Mutating a nanobody against a DinB family protein

An aspartate on one helix of the target, a DinB family protein, met two loops of the starting nanobody at once, taking a salt bridge from one and a hydrogen bond from the other. All structures and binding outcomes here were inferred by computation, and none was measured.

Target sequence: MEKLEYEWVKQTRQILLDQCKELNEDDFTKEFEFGFQSIRDSLVHVAGCYHAWLGSFVLSETSSPLLTKEVLNTMQVDDIKRYFEQADRYVEKVFEQFTDKFDESIEKELAWRANSGLIRKTPRQLLVHSITHESHHKGQIVAMLRLLGHTPKNTDILGLSAKELTK

Starting nanobody: QVQLQESGGGLVQAGGSLRLSCAASGRTDSLSKMAWFRQTPGKEREFVAAIYLKKDRTLYADSVKGRLTISRGNAKNTVSLQMNVLKPDDTAVYYCAALEFGKYGFKFYWGQGTQVTVSS

Predicted starting complex, target first:
Amino acid sequence: MEKLEYEWVKQTRQILLDQCKELNEDDFTKEFEFGFQSIRDSLVHVAGCYHAWLGSFVLSETSSPLLTKEVLNTMQVDDIKRYFEQADRYVEKVFEQFTDKFDESIEKELAWRANSGLIRKTPRQLLVHSITHESHHKGQIVAMLRLLGHTPKNTDILGLSAKELTK
Amino acid sequence: QVQLQESGGGLVQAGGSLRLSCAASGRTDSLSKMAWFRQTPGKEREFVAAIYLKKDRTLYADSVKGRLTISRGNAKNTVSLQMNVLKPDDTAVYYCAALEFGKYGFKFYWGQGTQVTVSS
């Protein structure tokens, strides 16, 4: 996994976030019986995965990487974009500091979950997990958009040949 | 680092009005929005309203739309919650909250709360 591939992930996420910014409050917060409840909850959950595994576990830069339900309930797309921007800074730091240690295990307890026991993972595993976890929930968010009557924009990486047209 | 001081709670008859105020002090230059939450005994704290400090945007829970109005106060980093046509169901502890997002990271601050009691 290289920085260029992560840039593609960010560009496709931006397309999705821009579409979500056009939703009214009812659609943005509508709860479904699949995924992480709502589009808002799902977006926060995706970003939180980066904060938890990369910001807290790999980098030890935060002990409270996740948002409370009360904070989540106040968030709009612009707040979520900022939460993703910090997640992106964590990804950049992992590339900067751990490239030659990508396959070396880190073993410690999770700072955000009491009684986690010792967890052993490599920076490579956690980076791939976070990116694929984002793609998994992106699919659920796209399904939510369709159920709400919206046509999802193309957020496939192969669709990025049009990135000059999307800004 | 950021302190929040609520005021304006109290006892009021159903149909009456109250105005809550909250002032943020300390390191406030990275605050992006302020919000009100409320909590009744035995229930989770619920969102009421929010206002963005650096743009003209407000947000309300459906249950209070049209009756409660969040606005900026006269002083910097002060917000008010105007509460009209109060109902007994509005009885709760009301908490001010502030969101910091900037060079100090992503952090959320709470006030101590102010009691609002609406008698029937």

With each chain numbered sequentially, rather than by an antibody scheme, that aspartate was D79, and its partners were binder K33 in CDR1 and Y52 in CDR2. Each variant was built on the best design so far, called the working design.

It seemed that K33->R with F106->S left predicted affinity far lower. Besides pairing with target D79, K33 had hydrogen-bonded to the backbone of target T74, while F106 in CDR3 had rested on target Y83. The variant could not be placed reliably. Arginine kept the charge but may have fitted poorly, and serine gave up a large nonpolar surface.

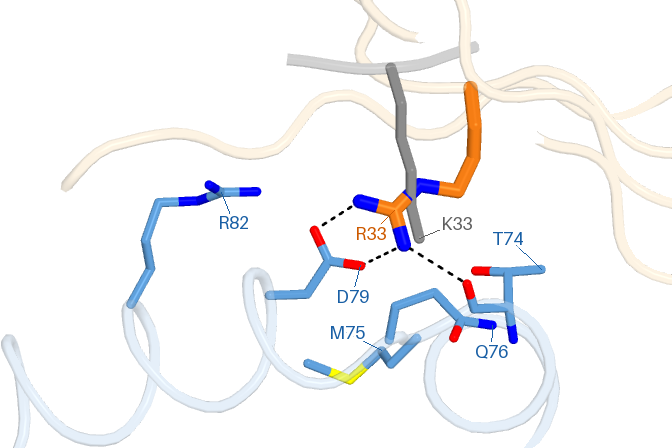
K33->R beside target T74, Q76 and D79, with the old side chain gray, the new one orange and target residues blue. Here and below, any dashes link polar atoms that lie close in one sampled model; the description keeps to bonds found in a majority of the models.

The binder carrying L99->W roughly matched the working design in predicted binding. In CDR3, leucine had only grazed target D79, whereas tryptophan lay against target T74. The added contact brought no clear benefit, and leucine stayed.

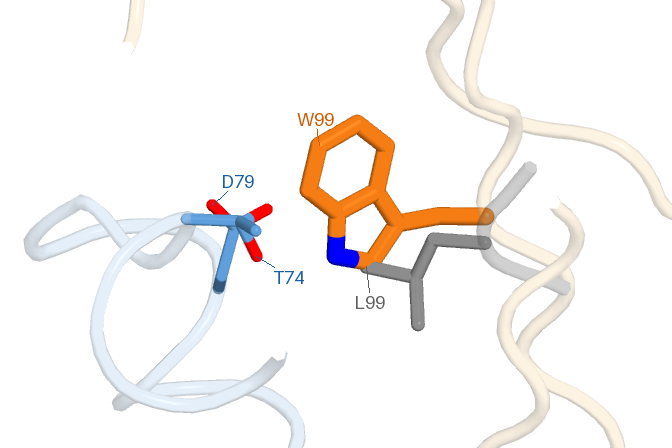
L99->W with target T74 and D79.

Once F101->W and F106->S were introduced, the nanobody became a weaker binder in the model. These CDR3 phenylalanines had lain against target R82 and Y83, respectively. With no dependable structure, the effect of enlarging one ring could not be separated from that of removing the other.

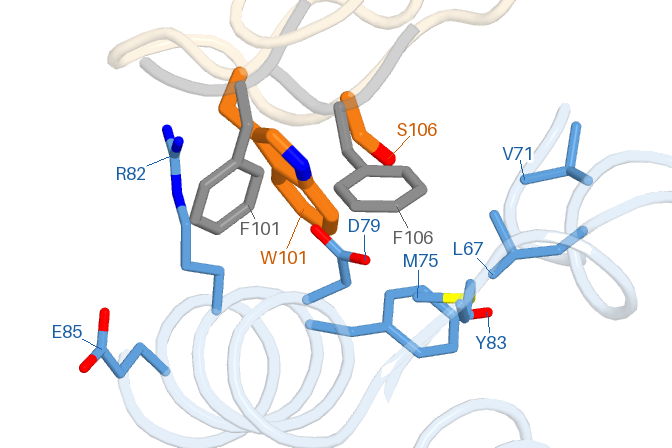
F101->W and F106->S near target D79, R82 and Y83.

Given K33->I and K55->S, the model expected diminished binding. The lysines had formed salt bridges with adjacent target aspartates, K33 with D79 and K55, in CDR2, with D78. The new contacts were uncertain, but removing two positive charges plausibly cost attraction to this acidic patch.

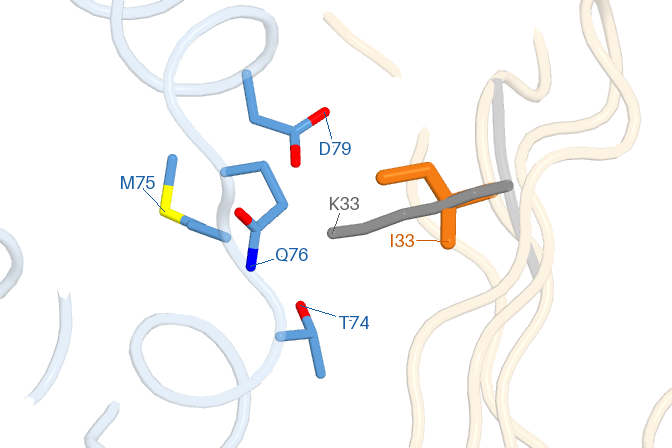
K33->I laid onto the earlier design's pose, near target T74, Q76 and D79.

With L59->N and F106->I, the nanobody was predicted to bind about as before. At CDR2 position 59, a hydrogen bond to target Q76 replaced packing against it. I106 kept contact with target Y83 and also touched target L67, suggesting that a branched hydrophobic side chain could stand in for the ring, at least in this pairing. Neither mutation was kept.

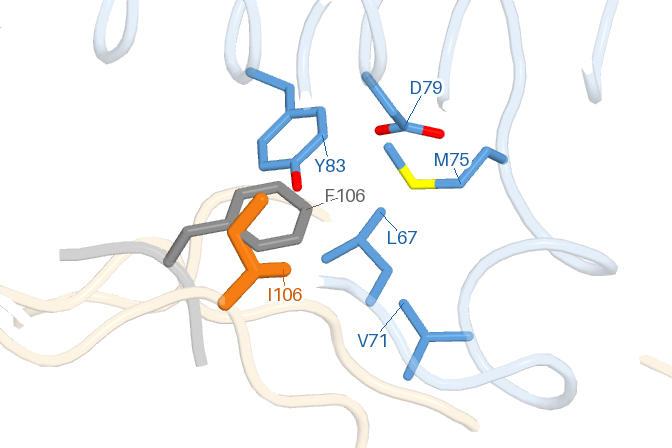
F106->I among target L67, V71, M75 and Y83.

The pair F106->W and F108->Y appeared to lower modelled affinity. F106 had touched target Y83, and F108, also in CDR3, target V71. Both replacements were aromatic, but tryptophan added bulk and tyrosine a hydroxyl that is costly to bury without a partner. Either might have mattered, though no trustworthy pose emerged to show it.

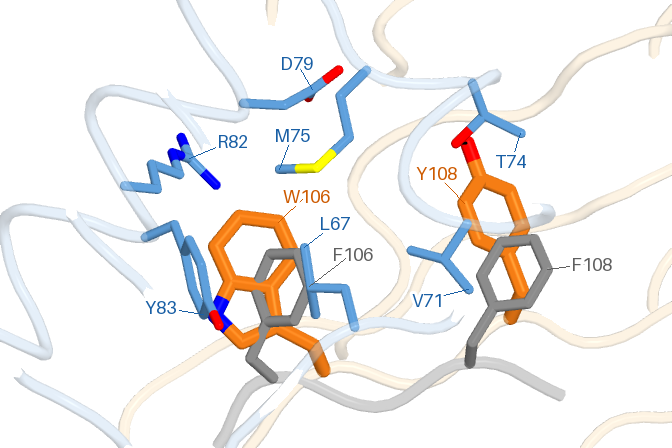
F106->W and F108->Y near target L67, V71, T74 and Y83.

A variant carrying K33->T and F108->K fell far short of the working design in predicted binding. Its position on the target was unresolved. Threonine could not reproduce the salt bridge to target D79, and lysine put a charge where a ring had covered nonpolar target V71, so both were plausible liabilities.

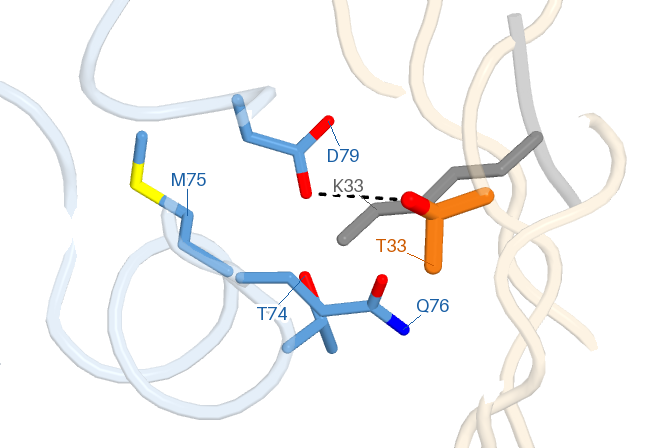
K33->T with target T74, M75, Q76 and D79.

Once L99->V was made, the nanobody became a weaker predicted binder. Leucine had scarcely reached target D79, and the valine variant had no reliable pose, so contacts did not explain the result. Since tryptophan had been tolerated, the loop may have needed a side chain larger than valine, or one not branched so near the backbone.

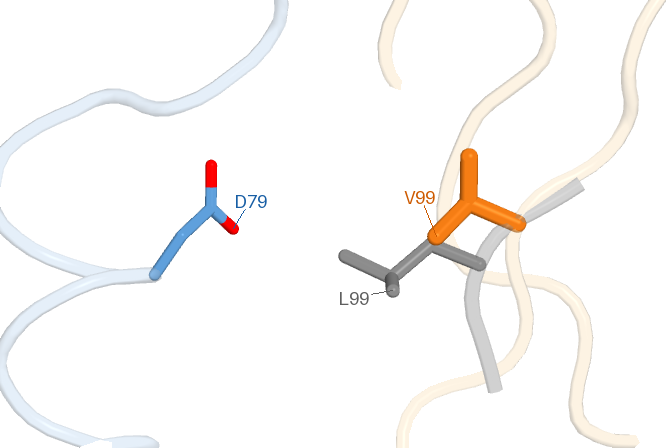
L99->V beside target D79.

Given K33->I and F106->P, the model expected greatly diminished binding. No convincing complex was obtained. Isoleucine offered nothing to replace lysine's polar links to target T74 and D79, while proline removed the aromatic ring from target Y83 and may have distorted CDR3.

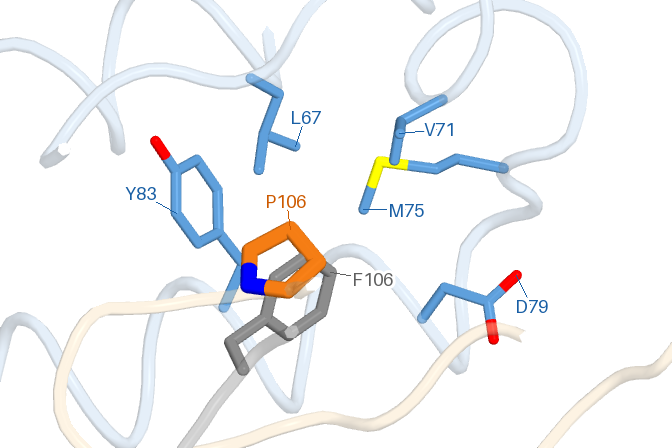
F106->P laid onto the earlier design's pose, near target L67, V71 and Y83.

With F101->L and F106->V, the nanobody was expected to bind worse. Both positions stayed hydrophobic, but the smaller side chains may have covered target R82 and Y83 less well, although their placement was uncertain. The starting sequence was still the working design.

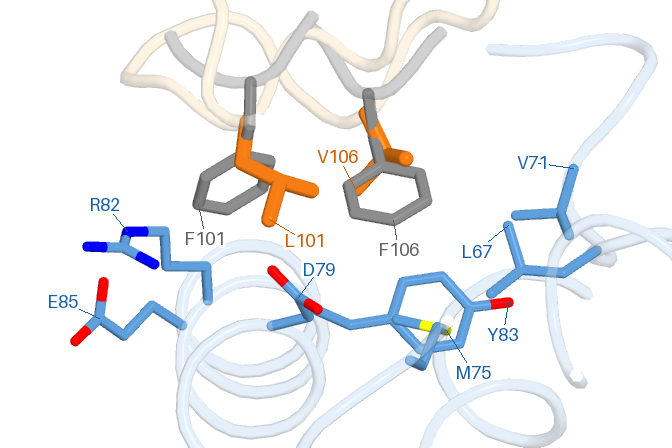
F101->L and F106->V near target D79, R82 and Y83.

It seemed that Y52->N left predicted affinity far higher. Tyrosine's hydrogen bond to target D79 disappeared, and asparagine made no lasting contact of its own. Elsewhere, binder K33 gained a hydrogen bond to target Q76, and binder F47 and A50 settled against target N73 and T74, respectively, while binder L59 lost its packing on Q76. Removing the bulky ring probably let the surrounding surfaces fit more closely. This variant became the working design.

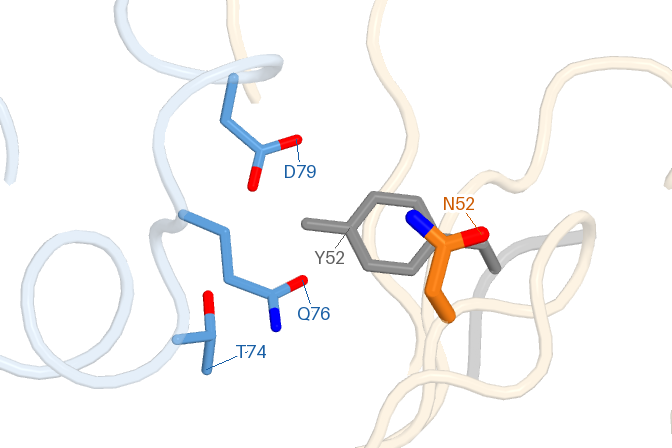
Y52->N with target T74, Q76 and D79.

The binder carrying T58->V and F101->E outperformed the working design in modelled binding. Glutamate still lay along target R82, as phenylalanine had, and added a salt bridge to it, despite sitting near the like charge of target D79. In CDR2, T58 had skimmed target E25 and Q76, and valine skimmed only Q76. Binder K33 lost its hydrogen bond to Q76, and binder K55 was no longer close to positively charged target K21. The salt bridge was an appealing explanation, but neither mutation was tested alone. Both were carried forward.

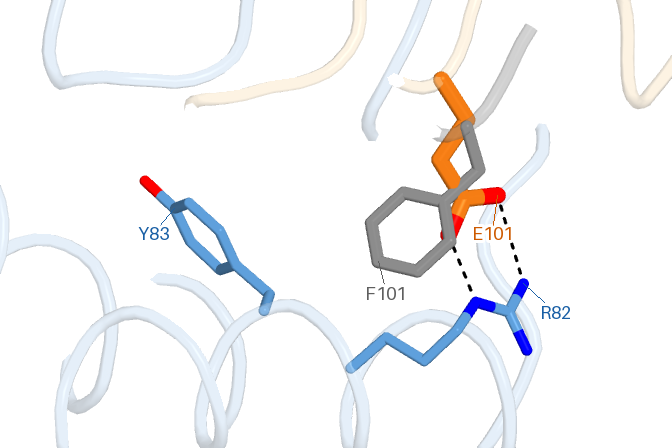
F101->E beside target R82 and Y83.

Once A50->G and L59->R were introduced, predicted binding became far weaker. Glycine lost alanine's contact with target T74. Arginine kept leucine's packing on target E25 and T74, reached Q76, formed a salt bridge with E25 and hydrogen-bonded to the backbones of N73 and T74. However, it also approached positively charged target R40, and binder R57 came away from Q76. Repulsion and lost packing may have outweighed the new bonds, and the pair was dropped.

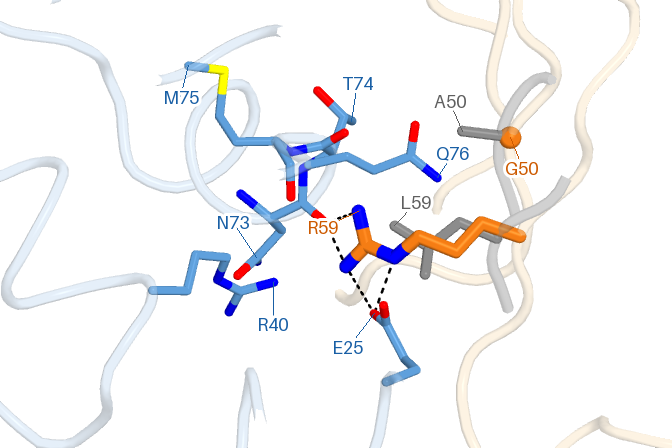
A50->G and L59->R near target E25, R40, N73 and T74.

Given L59->A and F108->I, the model expected reduced binding. Alanine held on to target E25 but not T74. In the working design, F108 had covered target E70, V71 and T74, whereas isoleucine merely brushed E70. Binder F47 also lost target T74, and binder F106 lost target L67 and Y83. New contacts from binder K33 and L99 to T74, and from binder N52 to target Q76, apparently did not compensate. The working design stood.

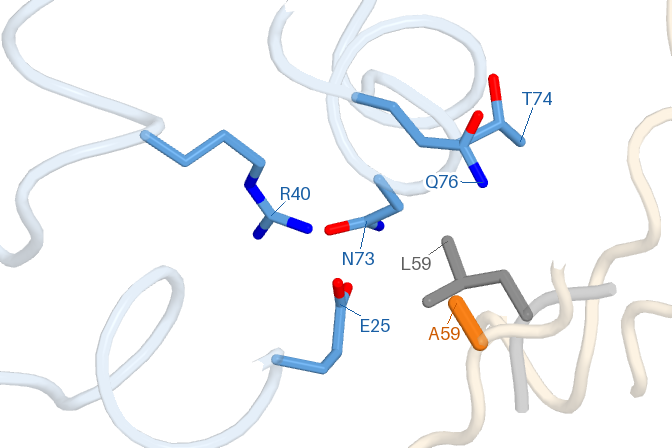
L59->A with target E25, R40, T74 and Q76.

With K55->L and R57->W, the nanobody was predicted to bind better. Leucine gave up the salt bridge to target D78 and only grazed target Q76. Tryptophan, also in CDR2, kept arginine's packing on Q76 and added both packing and a hydrogen bond to target E25, as its broad ring and NH group allow. Binder K33 regained its hydrogen bond to Q76 and packed against target T74 and Q76, while binder L59 lost T74 and binder F106 lost target Y83. The gains presumably outweighed the losses, though the credit could not be divided. Both mutations were kept.

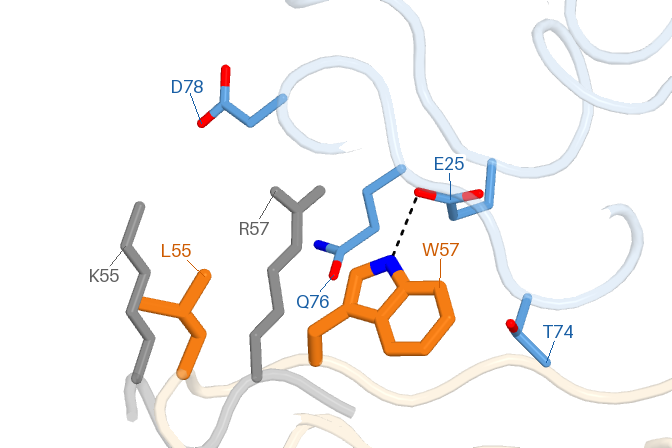
K55->L and R57->W near target E25, T74, Q76 and D78.

That variant was the best overall, combining Y52->N, K55->L, R57->W, T58->V and F101->E. It was predicted to bind far better than the start, with a confidently modelled interface.

Final nanobody: QVQLQESGGGLVQAGGSLRLSCAASGRTDSLSKMAWFRQTPGKEREFVAAINLKLDWVLYADSVKGRLTISRGNAKNTVSLQMNVLKPDDTAVYYCAALEEGKYGFKFYWGQGTQVTVSS

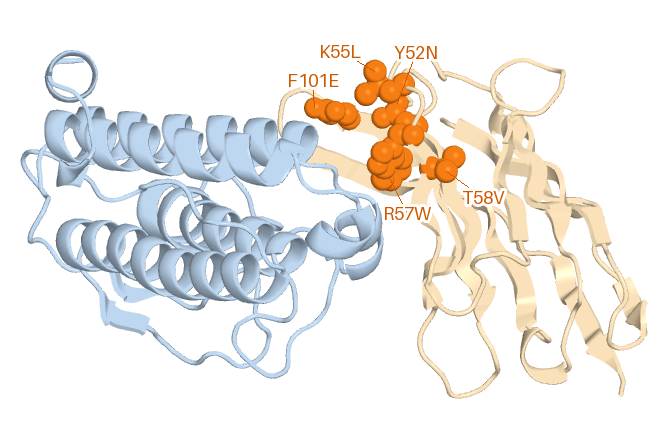
The whole final complex, with the target pale blue, the binder pale orange and side chains that differ from the start as orange spheres.

The predictions favored a lysine at binder position 33, linking target D79, Q76 and the T74 backbone. Every variant that replaced it fared worse, although each carried a second mutation. They also favored sizeable hydrophobic side chains in CDR3, with F106 against target L67, V71, M75 and D79, F108 across target E70, V71 and T74, and L99 on V71. Framework residues F37, F47 and W110 added packing on target E70 or N73.

Around that core, the preferred binder had a compact asparagine at 52, which finally hydrogen-bonded to target Q76, and an alanine at 50 against target T74. Glutamate at 101 facing target R82 and tryptophan at 57 spanning target E25 and Q76 were each favored as part of a pair. The predictions argued against tyrosine at 52 and valine at 99 and, less directly, against small residues, proline or tryptophan at 106, replacing F108, and combining glycine at 50 with an arginine at 59 near target R40.